# Mutating a nanobody against a bacterial DUF4248 domain-containing protein

The target, a bacterial DUF4248 domain-containing protein: MEMRTYTKSELARLYFPMLDADLAMRKLRRWIKQNPALDEALSLCHVSKNADFYSRKQVSLIVEYFDEP

The starting nanobody, numbered sequentially along its chain: QVQLQESGGGLVQPGGSLRLSCAASGDVRRIQDVGWYRQAPGHQRELVAVKLEDGTIKYTESVKGRFTISRDNARKMVYLQMNSLKPEDTAVYYCNAEILLPSSRSPGGYDYWGQGTQVTVSS

The two are predicted to dock like this:
């Protein structure tokens, strides 16, 4: 995959392609919450938790912990 | 290893009912998200019902009010109660589950699929 900014729905659908966007985003968020080190690292990337996207840095962190989709 | 096995499919008349079961066997620490999907001839596999670990339940629109997903964690079973069946429900039904293995340190589990069970609704 390309390391760039993704919308949260876009990235979640890559990890869970059989789920619709809402369900995929809920599942990816649960995966993140169940990994406190990742959750903390994402919060330190200077991106609002309410943003509809993950920054390039955040995507790289997610892939580091969960591997590429 | 881990396996999912569906059962309970068959031939039924319109308006009838079936209960699909999905047994998870093998070295299972925890079953997280669960779901049922179906595939009719000439169509892509589609979501029928999903139950996320956070308690969220969703059904595809055409089955709402007729189908109920449930699970029994102690027995490692997932169920789909299908009532008021229609010919358009005819498909192979697949169980899907995210399963956390005993040795896993990952926050997420692995996705497993059953081999499918045929449901045929015809007069």
């Amino acid at each position: 995959m390309e390391m760039r900014t993704y919308t949260k729905s876009e990235l979640a659908r890559l990890y869970f392609p059989m789920l619709d966007a809402d369900l995929a985003m809920r599942k990816l968020r649960r995966w993140i919450k169940q990994n406190p080190a990742l959750d903390e690292a994402l919060s330190l990337c200077h991106v609002s938790k309410n943003a509809d996207f993950y920054s390039r840095k955040q995507v790289s962190l997610i892939v580091e912990y969960f591997d590429e989709p | 290893q881990v396996q999912l096995q569906e059962s309970g499919g068959g031939l039924v008349q319109p308006g009838g009912s079936l209960r699909l079961s999905c047994a998870a066997s093998g070295d299972v620490r925890r079953i997280q998200d669960v779901g049922w999907y179906r595939q009719a001839p000439g169509h892509q596999r589609e979501l029928v019902a999903v139950k996320l670990e956070d308690g969220t339940i969703k059904y595809t629109e055409s089955v709402k009010g007729r189908f109920t997903i449930s699970r029994d964690n102690a027995r490692k079973m997932v169920y789909l109660q299908m009532n008021s069946l229609k010919p358009e429900d005819t498909a192979v039904y697949y169980c899907n589950a995210e399963i956390l293995l005993p040795s896993s340190r990952s926050p997420g589990g692995y996705d497993y699929w059953g081999q499918g069970t045929q449901v045929t609704v015809s007069s």

None of these nanobodies was made or assayed, so every structure and binding effect described is a computed prediction.

## 1. P107G

The binder's P107, in CDR3, had no contacts that could be assigned, because the starting design could not be placed reliably on the target. The P107G mutant was a better predicted binder and became the baseline. It settled into a defined position, with G107 lightly brushing the target's W31, Q34, N35 and F66. Proline restricts the backbone, so glycine probably let the loop adopt a shape that fitted this surface.

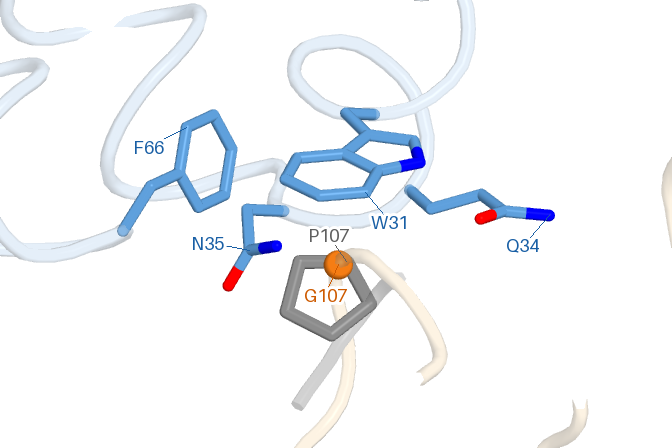
P107G near the target's W31, Q34, N35 and F66, with old side chains in gray, new ones in orange and target residues in blue. Here and below, any dashes link polar atoms that lie close in one sampled model; the text goes by what most predictions agree on, which may be fewer bonds.

## 2. L52R/G109A

In the baseline, L52 of CDR2 rested against the target's R26, and G109 of CDR3 grazed the target's W31. L52R/G109A was a far poorer predicted binder, with no dependable placement. Arginine may have been repelled by R26, or alanine may have crowded the loop, but the two effects could not be separated.

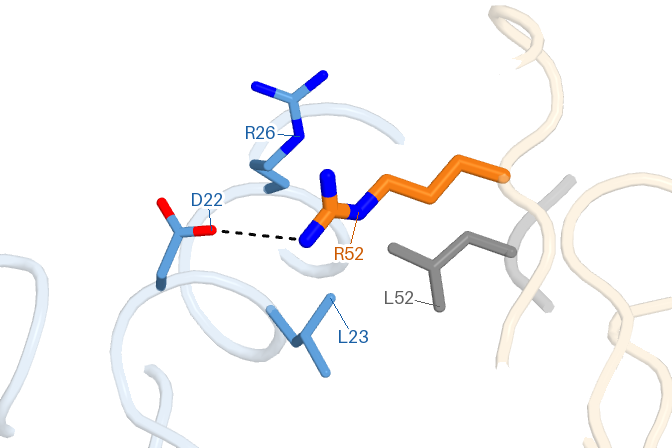
L52R with the target's D22, L23 and R26.

## 3. S106D

The binder's S106, in CDR3, hydrogen-bonded through its backbone to the target's N35. Replacing it with aspartate gave a poorer predicted binder whose position was uncertain. A backbone bond does not require serine, so the added charge or a change in loop shape may have been responsible.

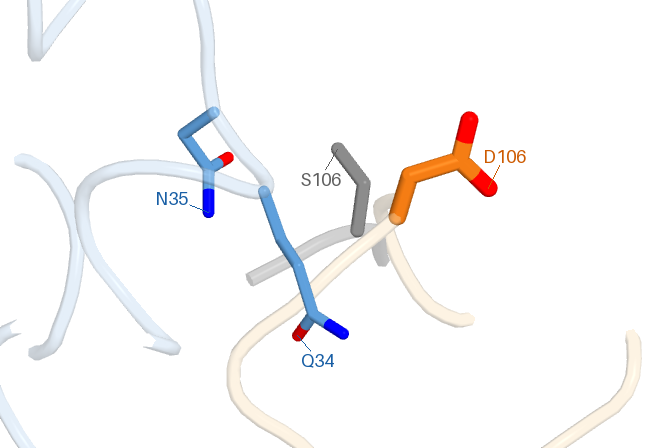
S106D with the target's Q34 and N35.

## 4. L52R/G108P

This mutant changed the binder's L52, which lay against the target's R26, and G108 of CDR3, which skimmed the target's W31 and Q34. It was a far poorer predicted binder than the baseline and could not be docked convincingly. Charge repulsion at position 52 and a stiffened backbone at 108 were both plausible causes.

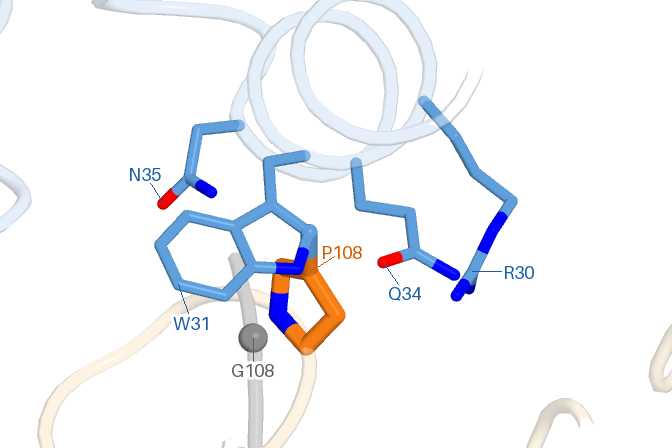
G108P with the target's R30, W31, Q34 and N35.

## 5. G108D

Here the binder's G108, with its light contact on the target's W31 and Q34, was changed alone. G108D was a poorer predicted binder, and its binding arrangement was unresolved. A carboxylate is costly to strip of water, and the aromatic surface around W31 probably offered little in return.

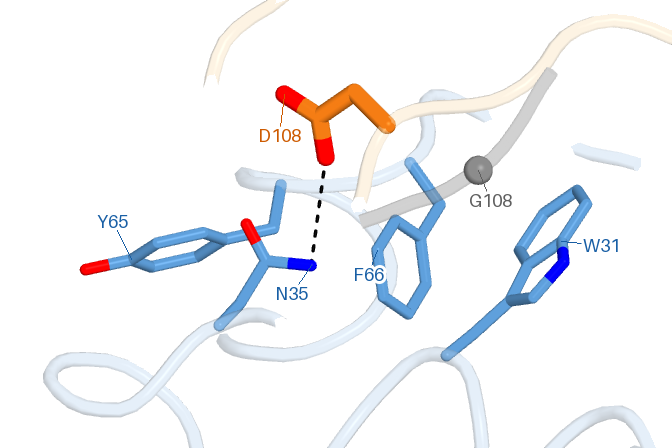
G108D with the target's W31, N35, Y65 and F66.

## 6. R30K/L52F

The binder's own R30, in CDR1, had no consistent contact with the target, whereas its L52 leaned on the target's R26. Together, R30K/L52F made a far poorer predicted binder that lacked a reliable position. Phenylalanine may have been too bulky for the space that leucine filled. All the mutants that replaced L52 fared badly, which cast suspicion on that position, although each carried a second mutation.

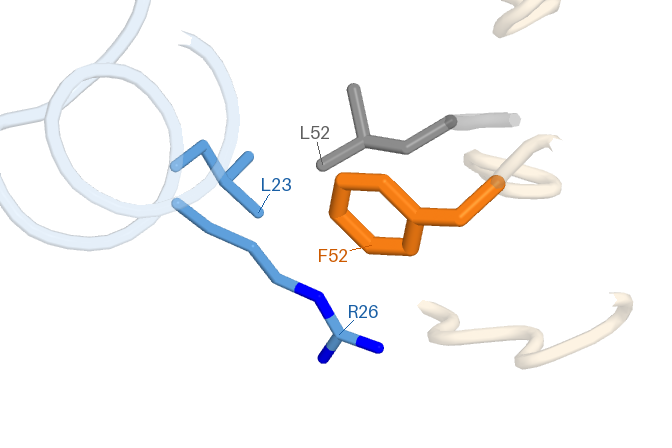
L52F with the target's L23 and R26.

## 7. D111G

D111, in the binder's CDR3, formed a salt bridge with the target's K27. With glycine in its place, the nanobody was a poorer predicted binder and its placement became doubtful. The lost charge pair was a likely cause, perhaps compounded by a looser loop.

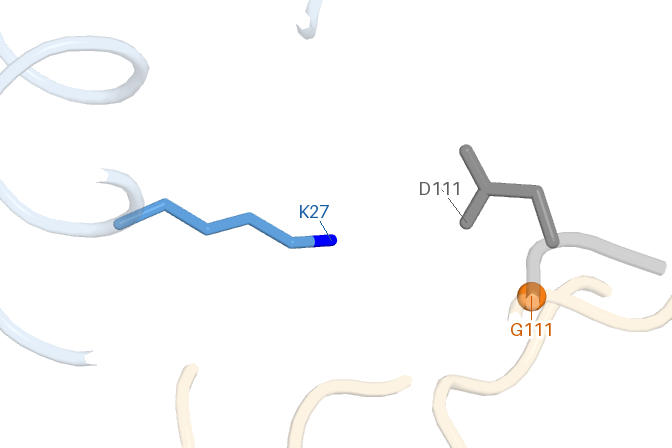
D111G with the target's K27.

## 8. Q32N

The binder's Q32, in CDR1, hydrogen-bonded to the target's R30 and Q34 and also lay against R30. Q32N was about as good a predicted binder as the baseline and was not adopted.

The shorter N32 kept the packing but lost the hydrogen bonds. Elsewhere, the binder's Y37 hydrogen-bonded to the backbone of the target's M18, its V50 met the target's L19, and its E53 hydrogen-bonded to the target's Q34. These gains may have offset the losses.

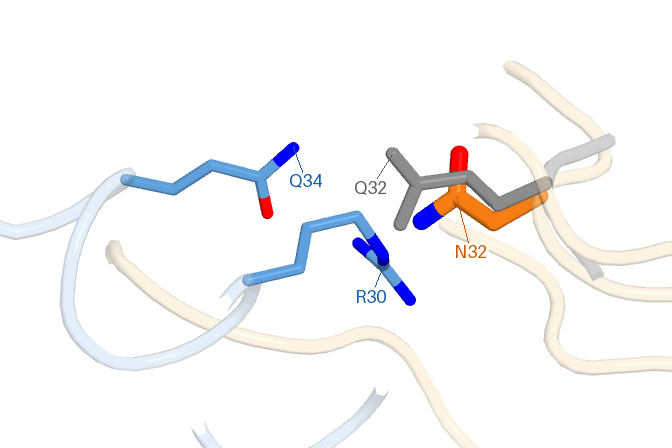
Q32N with the target's R30 and Q34.

## 9. Q32N/E53L

Q32N was next paired with a mutation of E53 in CDR2. In the baseline, both old residues lay against the target's R30, and Q32 also hydrogen-bonded to R30 and Q34. The double mutant was a better predicted binder, and both mutations were carried forward.

L53 kept the packing on the target's R30, while N32 only grazed it. The binder's Y37 gained a hydrogen bond to the target's M18 backbone, and its V50 and K58 came against the target's L19 and D20, respectively. Its D54 lost a salt bridge with the target's R26. Since Q32N alone had made little difference, E53L probably supplied the benefit, at least alongside N32. Leucine may have suited the hydrocarbon stem of the arginine better than glutamate did.

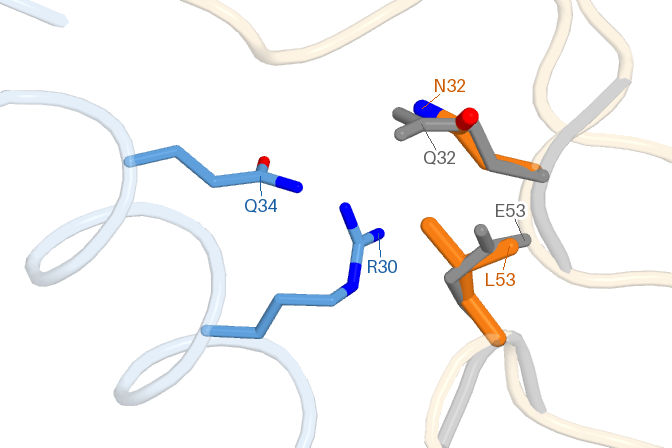
Q32N/E53L with the target's R30 and Q34.

## 10. V50Q

The binder's V50, in CDR2, nestled against the target's L19 and L23. Glutamine there produced a far poorer predicted binder, for which no trustworthy complex emerged. A longer, polar side chain was probably hard to accommodate beside these leucines, where its amide would lack hydrogen-bonding partners.

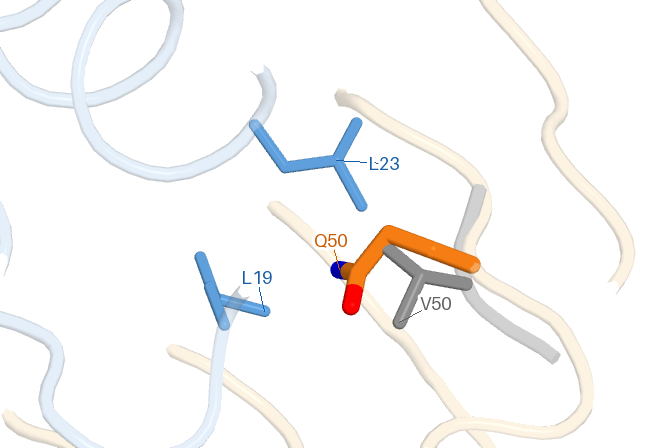
V50Q with the target's L19 and L23.

## 11. G108H

The binder's G108 still made only glancing contact with the target's W31 and Q34. G108H was a far better predicted binder and became the new baseline.

H108 packed against the target's W31 and F66 and hydrogen-bonded to its N35. The binder also gained a G107 backbone hydrogen bond to N35, firmer N32 packing on the target's R30, and a restored salt bridge from D54 to the target's R26. In exchange, its Y37 lost the bond to the target's M18, and its V50 drew away from the target's L19 and L23. Histidine probably suited the site because its ring offered both a flat face for the aromatic residues and a polar edge for N35, a combination that glycine and aspartate lacked.

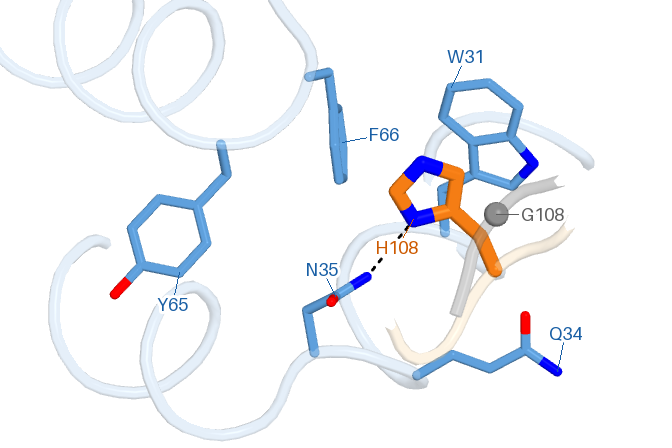
G108H with the target's W31, Q34, N35, Y65 and F66.

## 12. N32K

The binder's N32 now rested on the target's R30. Changing it to lysine yielded a far poorer predicted binder. K32 hydrogen-bonded to the target's Q34, but neither it nor the binder's L53 packed against R30 any longer. Glutamine and asparagine had both been tolerated here, which suggested that the trouble was a positive charge beside the target's arginine.

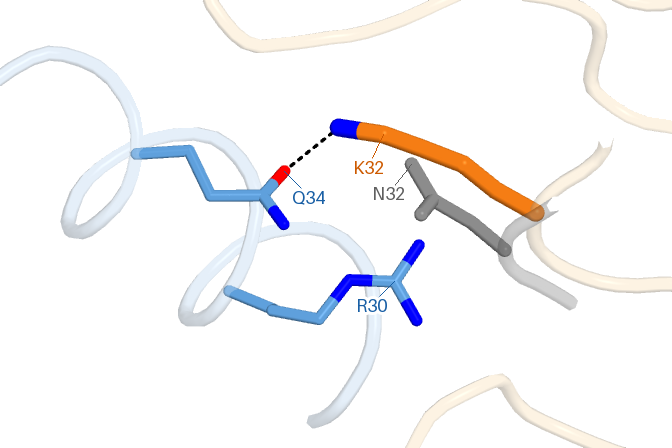
N32K with the target's R30 and Q34.

## 13. D33S

D33, in the binder's CDR1, formed salt bridges with the target's K27 and R30. The serine mutant was a far poorer predicted binder and had no well-defined position on the target. Serine is small and polar but neutral, so the result pointed to a need for negative charge beside these basic residues.

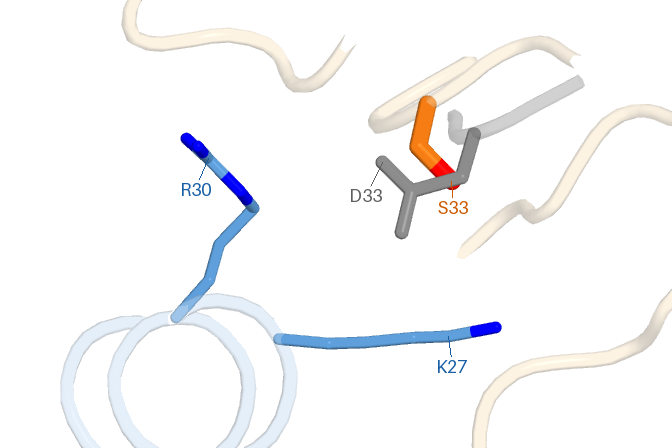
D33S with the target's K27 and R30.

## 14. K58V

The binder's K58, in CDR2, lay along the target's D20 and L23 and formed a salt bridge with D20. Relative to the baseline, K58V was a poorer predicted binder. V58 still touched L23 but no longer reached D20. The binder's N32 also lost its packing on the target's R30, as did its L52 on the target's L23. Lysine apparently served a double purpose, with a nonpolar stem for L23 and a charged tip for D20, and valine could supply only the former.

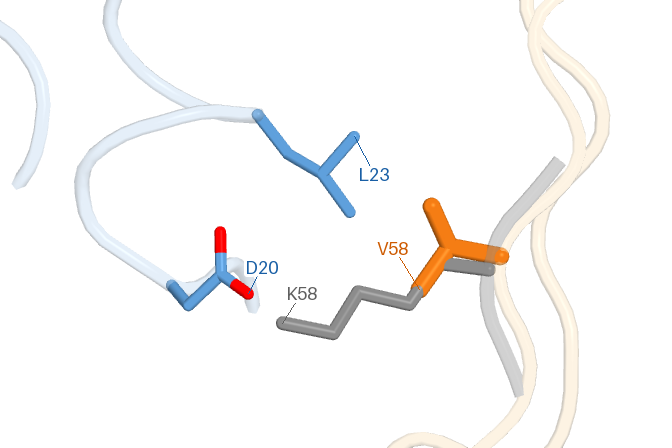
K58V with the target's D20 and L23.

## 15. D33Y

The binder's D33, salt-bridged to the target's K27 and R30, was this time replaced by tyrosine. The result was a far poorer predicted binder that could not be positioned with any certainty. Aromatic rings can interact with cations, but tyrosine did not stand in for aspartate here. With small and large neutral residues both faring badly, loss of charge was the simplest explanation.

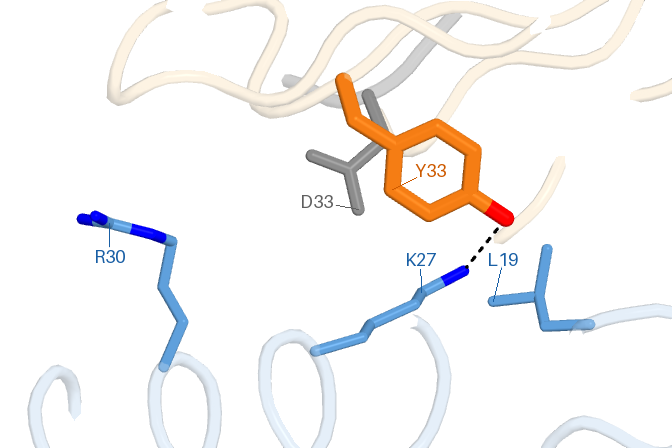
D33Y with the target's L19, K27 and R30.

## 16. H108L

The binder's H108 sat against the target's W31 and F66 and hydrogen-bonded to its N35. Leucine at this position made the nanobody a far poorer predicted binder.

L108 kept the packing on W31 and F66, but the hydrogen bonds to N35 from both this side chain and the G107 backbone disappeared. The binder's N32 also left the target's R30, although its V50 regained contact with the target's L19 and L23. Filling the site with a nonpolar group appeared insufficient, and histidine's polar edge had probably helped to anchor the loop.

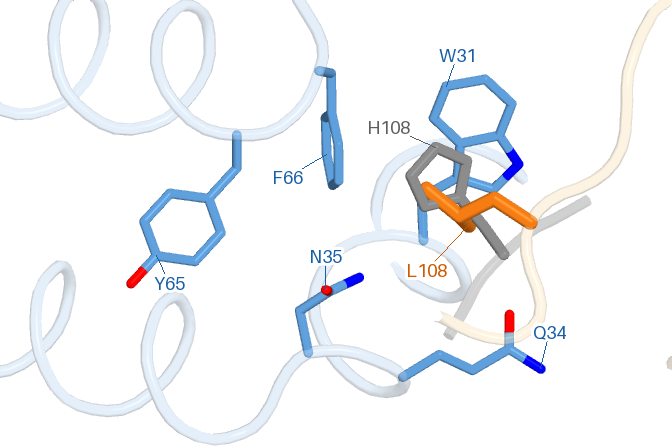
H108L with the target's W31, Q34, N35, Y65 and F66.

## What the predictions favor on this target

The best design was mutant 11, which carried Q32N/E53L/P107G/G108H. It was a far better predicted binder than the starting nanobody, and its interface was modelled with confidence.

Its sequence: QVQLQESGGGLVQPGGSLRLSCAASGDVRRINDVGWYRQAPGHQRELVAVKLLDGTIKYTESVKGRFTISRDNARKMVYLQMNSLKPEDTAVYYCNAEILLPSSRSGHGYDYWGQGTQVTVSS

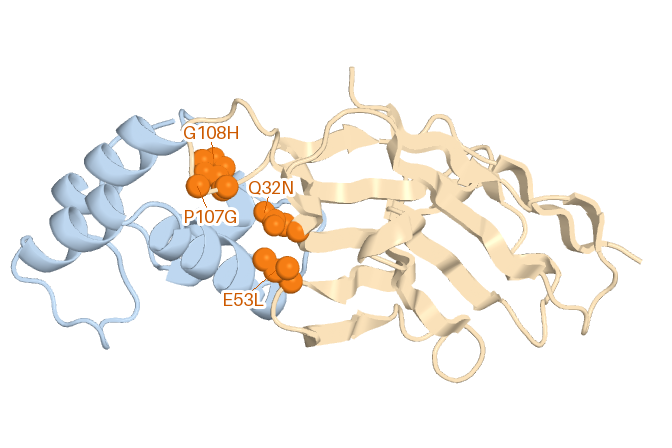
The final complex, with the target in pale blue, the binder in pale orange and the side chains that differ from the start as orange spheres.

The predictions favor acidic side chains facing the target's basic helical surface. In the final model, the binder's D33 and E98 paired with the target's K27 and R30, and its D54 with the target's R26, although E98 and D54 were never mutated. D111 was also worth keeping. The target's D20 called for the opposite charge, supplied by the binder's K58.

At the target's W31, F66 and N35, the predictions favor a ring that can both pack and hydrogen-bond, as the binder's H108 did, with a flexible glycine at 107. The binder's L52 and L53 provided nonpolar cover for the target's L23, R26 and R30, and a neutral amide suited position 32. The framework residues Y37, R45 and W113, also untested, surrounded the target's M18.

The binder mutations to avoid, on these predictions, are those that remove the charge at 33, 58 or 111, or that introduce lysine at 32, glutamine at 50, aspartate at 106, or aspartate or leucine at 108. Replacing L52 also looks risky, though it was never tried alone.